The target is an ArsR/SmtB family transcription factor from Haladaptatus: MVQSESRRLDAVFSALSDRKRRRIIDHLSKETDGTATVSELAALSDDPTHSQVHLRHVHLPRLNETKLVEYDARSETVRYRGNQSLEKVISCCLDSDPAL

The starting antibody Fv has heavy (HC) and light (LC) chains, each numbered sequentially: VH: QVQLQQSAAELARPGASVKMSCKASGYTFTDYEMHWVKQRPGQGLEWIGYIVPQSGYTEYNQNFKDKTTLTADKSSSTAYMQLNSLTSEDSAVYYCARVDILRQEYYWGQGTLVTVSA VL: DIVLTQSPASLAVSLGQRATISCRASESVTEGRVSFLNWFQQTPGQPPKLLIYGASNLASGVPARFSGSGSGTDFSLNIHPMEEDDTAMYFCQQSYGGTYTFGGGTKLEIK

Folding the sequences together gives this model.
């Protein structure tokens, strides 16, 4: 249990070390149903030129590996799953980021 | 079983266009990206681009932007690639590949040979 | 675009020995702890086959004699022990950039 949570925490911090992924999680956590389309999430980027490619091929796999999100290809929708044991840590990090 | 059946070899003249197909079976066509790859005889692989069949979203290697058009028909579970303004440099085998970016799984078609000859 | 440079272009290895193929990226393909670098095998007349994903993870059904290592810009594919069926072209491929790219390939054959 402690070892599993420590590895999960490491993975979450690694994924959240990138500002674009923090912006994604912050956005999803504020949606009523915790979801957004790939197109909506790509629009959060400061550089829209490659934003959907990076979202699909870099950011979603990184977030998916942590199990914080699920991707539904049929609707092209990302759903925030979160992690109940880590939720306060995630909230605190996002609330403390002045750029969000 | 996942299967990608590509259309038959093409023989074309310089300046013409060809449109090849990649028919998917054994999985839900709209669940995965379809990538296209070029291989000239005895040479390496060049990534052309991909299409998201659900939305029609495409991305292209900049070297192929003016050369290729990727489309998908959800009702027939078929992806298409059109090559325009053919030259001898377009003579190659063209592969489609279904890519699962989350599980890192690749399934390839058998390839379509395009020969451009005066 | 991220350029991948493979070396050597051609390699001959005796049965049972170690084959090592290098792939150098023009910019990092590693983000955090994850490398977006794959290795493919291609036998003549066949489509490519994924061997390694994420620099070091074996793809399903790939024998353990294949291994990958590296991060950032420098990566290696190792085959040990070399077997007759390993005669093929090998390509690295990056999936980090906006455009996927492949290395130029390495022809591996039995000495």
């Amino acid at each position: 249990m402690v070892q599993s949570e420590s590895r999960r925490l490491d993975a979450v911090f690694s994924a959240l070390s990138d500002r674009k992924r923090r912006r994604i999680i912050d956005h999803l956590s504020k949606e009523t149903d915790g979801t957004a389309t790939v197109s909506e999430l790509a629009a959060l980027s400061d550089d829209p030129t490659h934003s959907q490619v990076h979202l699909r091929h870099v950011h979603l796999p990184r977030l998916n590996e942590t199990k914080l999100v699920e991707y539904d290809a049929r609707s092209e929708t990302v759903r925030y799953r979160g992690n109940q044991s880590l939720e306060k840590v995630i909230s605190c990090c996002l609330d403390s980021d002045p750029a969000l | 079983q996942v299967q990608l059946q590509q259309s038959a070899a093409e023989l074309a003249r310089p300046g013409a266009s060809v449109k090849m197909s990649c028919k998917a079976s054994g999985y839900t066509f709209t669940d995965y990206e379809m990538h296209w790859v070029k291989q000239r005889p005895g040479q390496g692989l060049e990534w052309i681009g991909y299409i998201v069949p659900q939305s029609g979203y495409t991305e292209y290697n900049q070297n192929f932007k003016d050369k290729t058009t990727l489309t998908a028909d959800k009702s027939s579970s078929t992806a298409y690639m059109q090559l325009n303004s053919l030259t001898s440099e377009d003579s190659a085998v063209y592969y489609c590949a279904r890519v699962d970016i989350l599980r890192q799984e690749y399934y390839w078609g058998q390839g379509t040979l395009v020969t451009v000859s005066a | 675009d991220i350029v991948l440079t493979q070396s050597p272009a051609s390699l001959a290895v005796s049965l049972g020995q170690r084959a090592t193929i290098s792939c150098r990226a023009s910019e990092s393909v590693t983000e955090g702890r994850v490398s977006f670098l794959n290795w493919f095998q291609q036998t003549p007349g066949q489509p490519p086959k994924l061997l390694i994903y994420g620099a070091s993870n074996l793809a399903s059904g790939v024998p353990a004699r294949f291994s990958g290592s590296g991060s950032g810009t420098d990566f290696s594919l190792n085959i040990h022990p070399m077997e007759e069926d390993d005669t093929a072209m090998y390509f690295c491929q990056q999936s980090y950039g906006g455009t996927y790219t492949f290395g130029g390939g390495t022809k591996l054959e039995i000495k």

Every structure and effect described here comes from a computer model's assessment of the interface, not from measurement.

With the starting Fv as the reference, what does the swap LC F36->E do to a CDR-L1 site that rests against target V58 and R62? The modelled interaction gets much weaker, and no reliable pose emerges. An acid near arginine looks attractive, but losing the ring and burying a charge beside valine probably costs more than it gains.

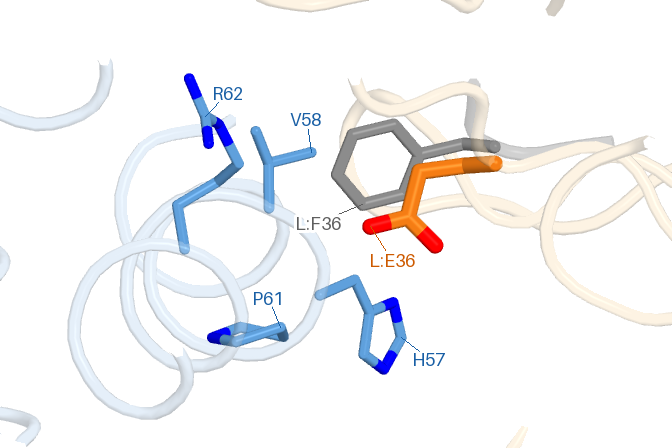
LC F36->E is overlaid on the reference pose near target H57, V58, P61 and R62, with the old side chain gray, the new one orange and target residues blue. Dashes in these pictures mark polar contacts in a single prediction; the description keeps to bonds found in a majority of the models.

HC I101 in CDR-H3 lies against target R56 and H57, so how does HC I101->Q fare? This design is far less likely to bind, by the model, which cannot place it confidently. A polar amide is presumably a poor substitute for branched hydrocarbon here.

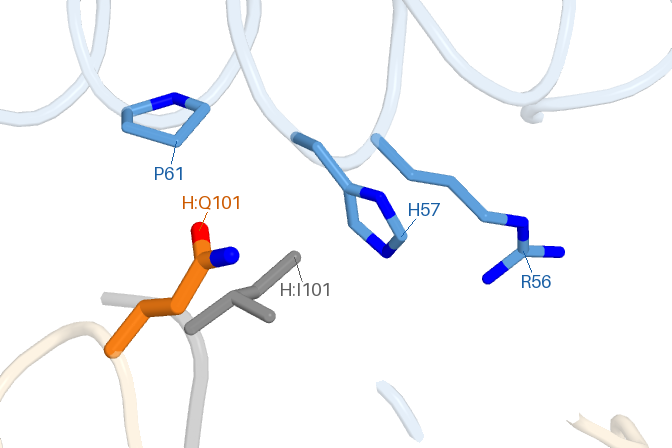
HC I101->Q is overlaid on the reference pose near target R56, H57 and P61.

What about HC L102->F next door, where leucine touches target P61, N64 and Y71? The swap is expected to enhance affinity greatly, and this design becomes the reference. Phenylalanine keeps those contacts and reaches target L60, while HC E33 gains a salt bridge to target R56. The larger ring probably fills this partly hydrophobic patch more completely.

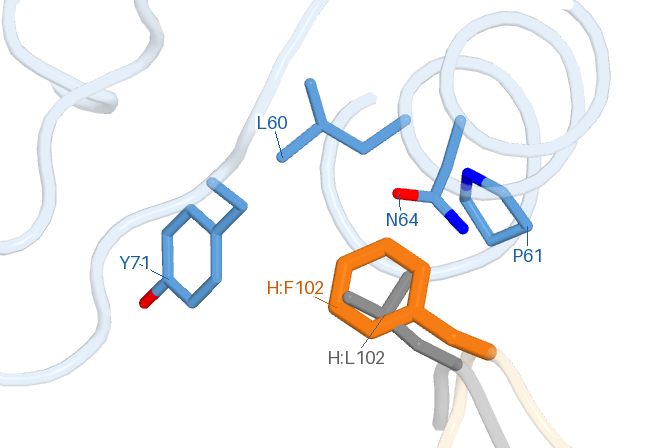
HC L102->F is shown with target L60, P61, N64 and Y71.

What if HC F102->P replaces that ring, alongside LC E31->Q and LC R33->K in CDR-L1, where the glutamate forms salt bridges with target R21 and R62 and the arginine touches target S14? The combination is predicted to be very harmful and yields no dependable pose. Losing the ring or the negative charge could each matter, but the effects cannot be separated.

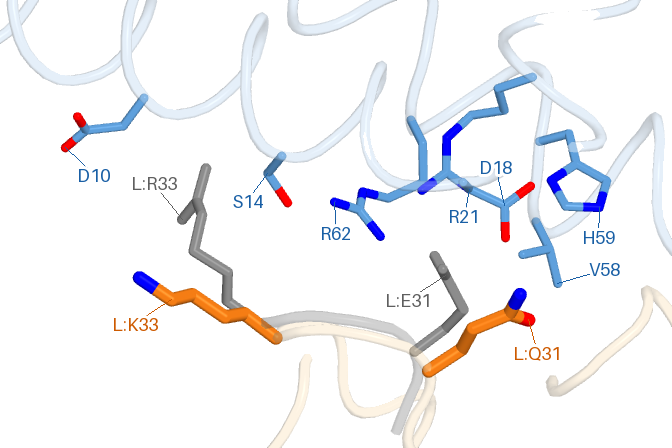
LC E31->Q and LC R33->K are overlaid on the reference pose near target S14, D18, R21 and R62.

How does LC Y96->F affect a CDR-L3 residue that contacts target V58 and has a backbone hydrogen bond with target H54? It is predicted to be harmless but no help, so the reference stands. The ring still meets V58, although the hydrogen bond disappears, suggesting that neither that bond nor the hydroxyl is essential.

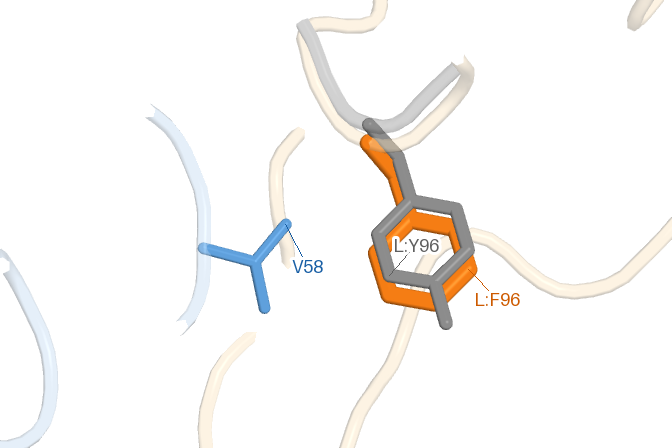
LC Y96->F is shown with target V58.

HC Q54 in CDR-H2 leans on target R74 and hydrogen-bonds to its backbone, so what follows from HC Q54->E? Expected affinity falls sharply, and the pose becomes uncertain. One plausible cause is repulsion between the new carboxylate and nearby target E76.

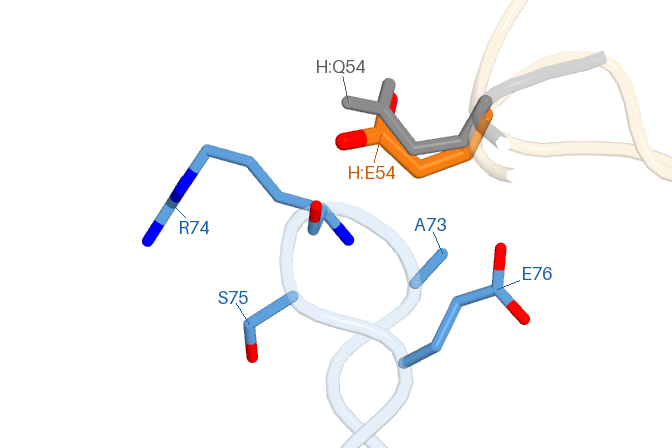
HC Q54->E is overlaid on the reference pose near target A73, R74, S75 and E76.

What happens when HC Y50->V replaces a CDR-H2 ring lying against target R56 and H57? The modelled interaction weakens greatly. Valine only grazes target V53, and new contacts from HC E59 to target S51 and HC I101 to target P61 do not compensate. Valine is probably too short to fill the vacated space.

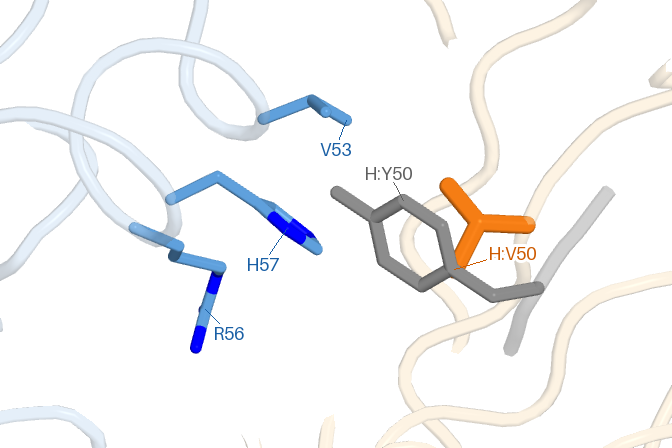
HC Y50->V is shown with target V53, R56 and H57.

How does HC I101->H compare with isoleucine against target R56 and H57? By the model, binding becomes far less likely, with no trustworthy pose. As with glutamine, the result suggests a need for nonpolar packing or for isoleucine's particular shape.

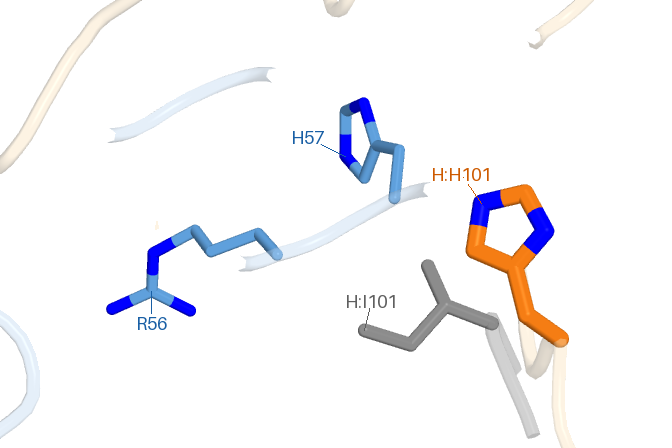
HC I101->H is overlaid on the reference pose near target R56 and H57.

What does LC G97->F do in CDR-L3, where glycine just brushes target V53 and H54? It is expected to reduce affinity. The ring makes only a glancing contact with H54, so it may restrict the loop while adding little packing.

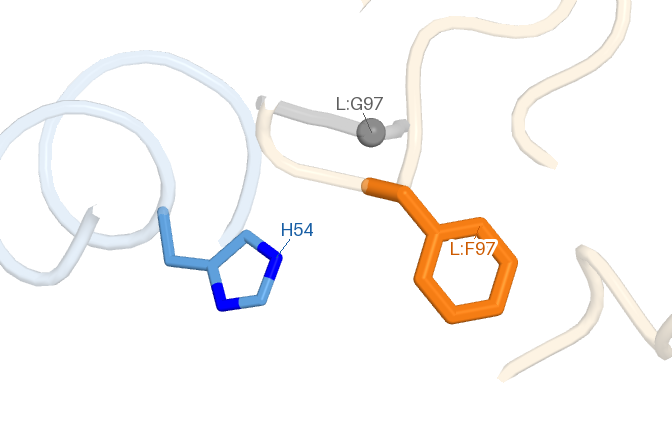
LC G97->F is shown with target H54.

LC E31 pairs with target R21 and R62 near the like-charged target D18, so what does shortening it by LC E31->D do? The modelled interaction gets stronger, making this design the reference. Aspartate keeps the salt bridges, remains near D18, loses a backbone hydrogen bond with R62 and now touches target V58. The shorter acid may sit more snugly beside the arginines.

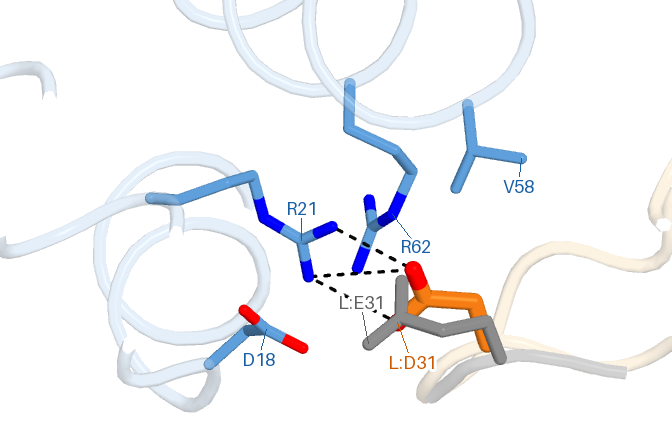
LC E31->D is shown with target D18, R21, V58 and R62.

What comes of reversing that swap with LC D31->E while adding HC H35->F in CDR-H1, which skims target H57, and HC Q54->P, at the contact with target R74? Together they are predicted to be very harmful, leaving no convincing pose. The reversal presumably gives up aspartate's advantage, but this design alone cannot apportion the loss.

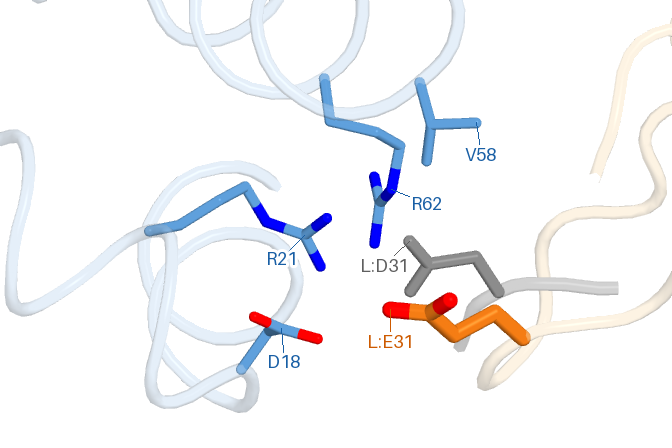
LC D31->E is overlaid on the reference pose near target D18, R21, V58 and R62.

What does HC Q54->P do alone, given glutamine's hydrogen bond to the backbone of target R74? Predicted affinity is about the same, and the reference stays. Proline nestles against target R74 and E76, HC V52 also reaches E76, and HC I101 loses contact with target R56. New packing may offset the missing bond, and proline alone does not explain the previous design's loss.

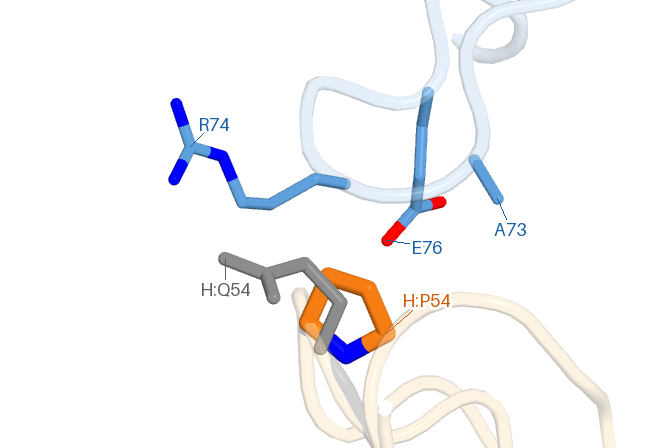
HC Q54->P is shown with target A73, R74 and E76.

How does HC D31->P fare in CDR-H1, where aspartate touches target A73? This design is much less likely to bind, by the model. Proline contacts target A73 and R74, but HC Q54 loses its hold on R74, and HC S55 loses its backbone hydrogen bond with target E76. The rigid residue may disturb how neighboring CDR-H2 meets the target.

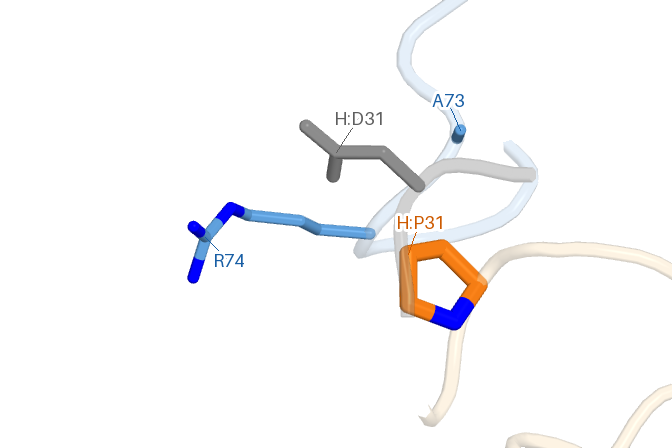
HC D31->P is shown with target A73 and R74.

What if HC D31->E, beside target A73, joins HC Y57->G, at a CDR-H2 contact with target Q52, and LC S95->F, where CDR-L3 grazes target H57 and V58? The modelled interaction becomes far weaker. Glycine makes no lasting contact, and the other new residues only skim the target. HC V52 shifts from target R56 to E76, while HC S55 loses its backbone bond with E76. Removing the tyrosine is a plausible contributor, though no swap is isolated.

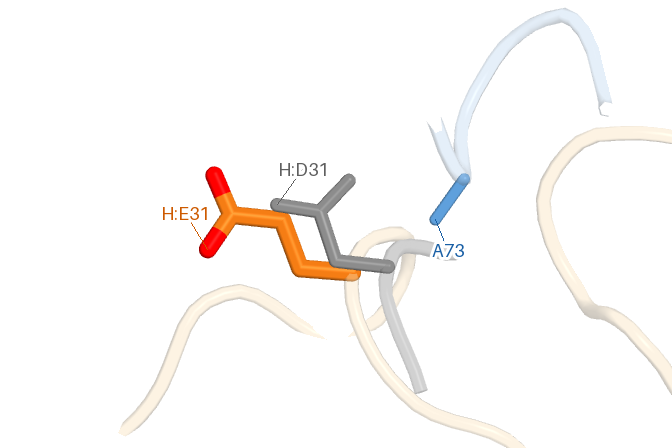
HC D31->E is shown with target A73.

What does LC D31->Y do where aspartate pairs with target R21 and R62 and touches V58? It is expected to reduce affinity severely, and the model finds no clear placement. A bulky, neutral ring cannot form those salt bridges, which likely explains the loss.

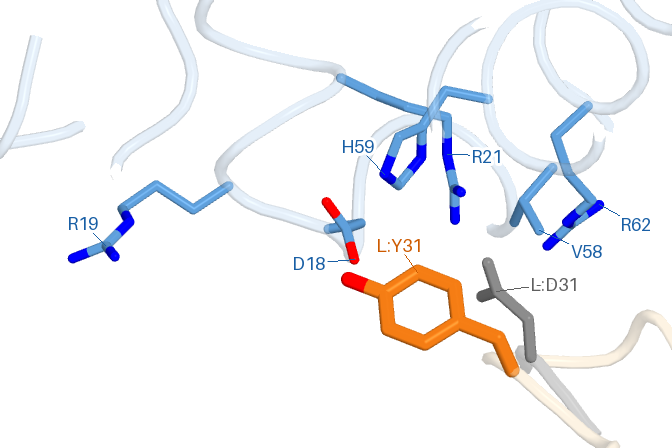
LC D31->Y is overlaid on the reference pose near target D18, R21, V58 and R62.

HC Y50 and CDR-L3's LC Y100 both press on target H57, the latter also hydrogen-bonding to it, so what results from HC Y50->L and LC Y100->L, with HC Q54->P beside target R74? The combination is predicted to be helpful and becomes the reference. LC L100 still contacts H57 without the hydrogen bond, HC L50 only brushes target V53 and H57, and HC P54 meets target R74 and E76. HC V52 gains packing with E76 and LC Y96 with target H54, while HC E33 loses its packing with H57.

Leucine may fill HC position 50 better than valine, or the swaps may accommodate one another. Proline alone changes little and neither leucine is tested separately, so the source of the gain remains unclear.

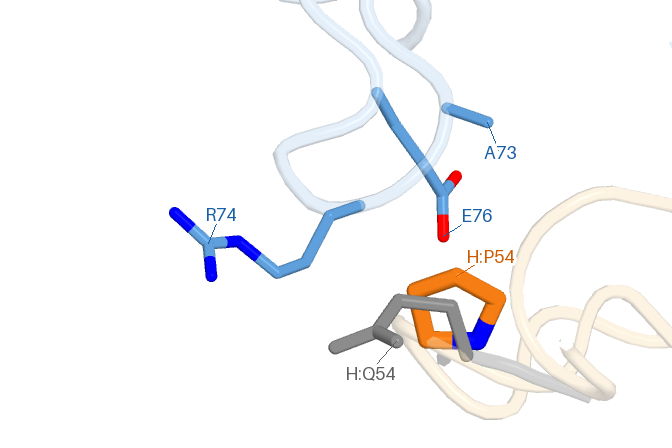
HC Q54->P is shown with target A73, R74 and E76.

This last design is the best overall, carrying HC Y50->L, HC Q54->P, HC L102->F, LC E31->D and LC Y100->L. It has a confidently predicted interface and is far more likely to bind than the starting Fv, by the model.

Its sequence is: VH: QVQLQQSAAELARPGASVKMSCKASGYTFTDYEMHWVKQRPGQGLEWIGLIVPPSGYTEYNQNFKDKTTLTADKSSSTAYMQLNSLTSEDSAVYYCARVDIFRQEYYWGQGTLVTVSA VL: DIVLTQSPASLAVSLGQRATISCRASESVTDGRVSFLNWFQQTPGQPPKLLIYGASNLASGVPARFSGSGSGTDFSLNIHPMEEDDTAMYFCQQSYGGTLTFGGGTKLEIK

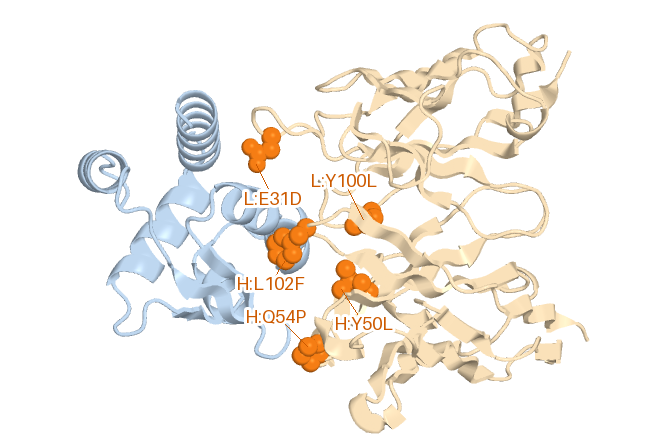
The final complex shows the target in pale blue, the binder in pale orange and the side chains that differ from the start as orange spheres.

Against this target, the predictions favor an aromatic ring at HC 102 to cover target L60, P61, N64 and Y71, and a short acid at LC 31 to pair with target R21 and R62. They also favor keeping nonpolar packing from HC I101 near target R56 and LC F36 near target V58 and R62. CDR-H2 does best staying against target R74 and E76, with glutamine or proline at HC 54 and hydrogen bonding from HC S55. Around target H57, leucines at HC 50 and LC 100 are favored as a set with HC P54, while LC 96 accepts tyrosine or phenylalanine.

The predictions argue against acids at LC 36 or HC 54, polar residues at HC 101, tyrosine at LC 31, valine at HC 50, proline at HC 31 and a bulky ring at LC 97.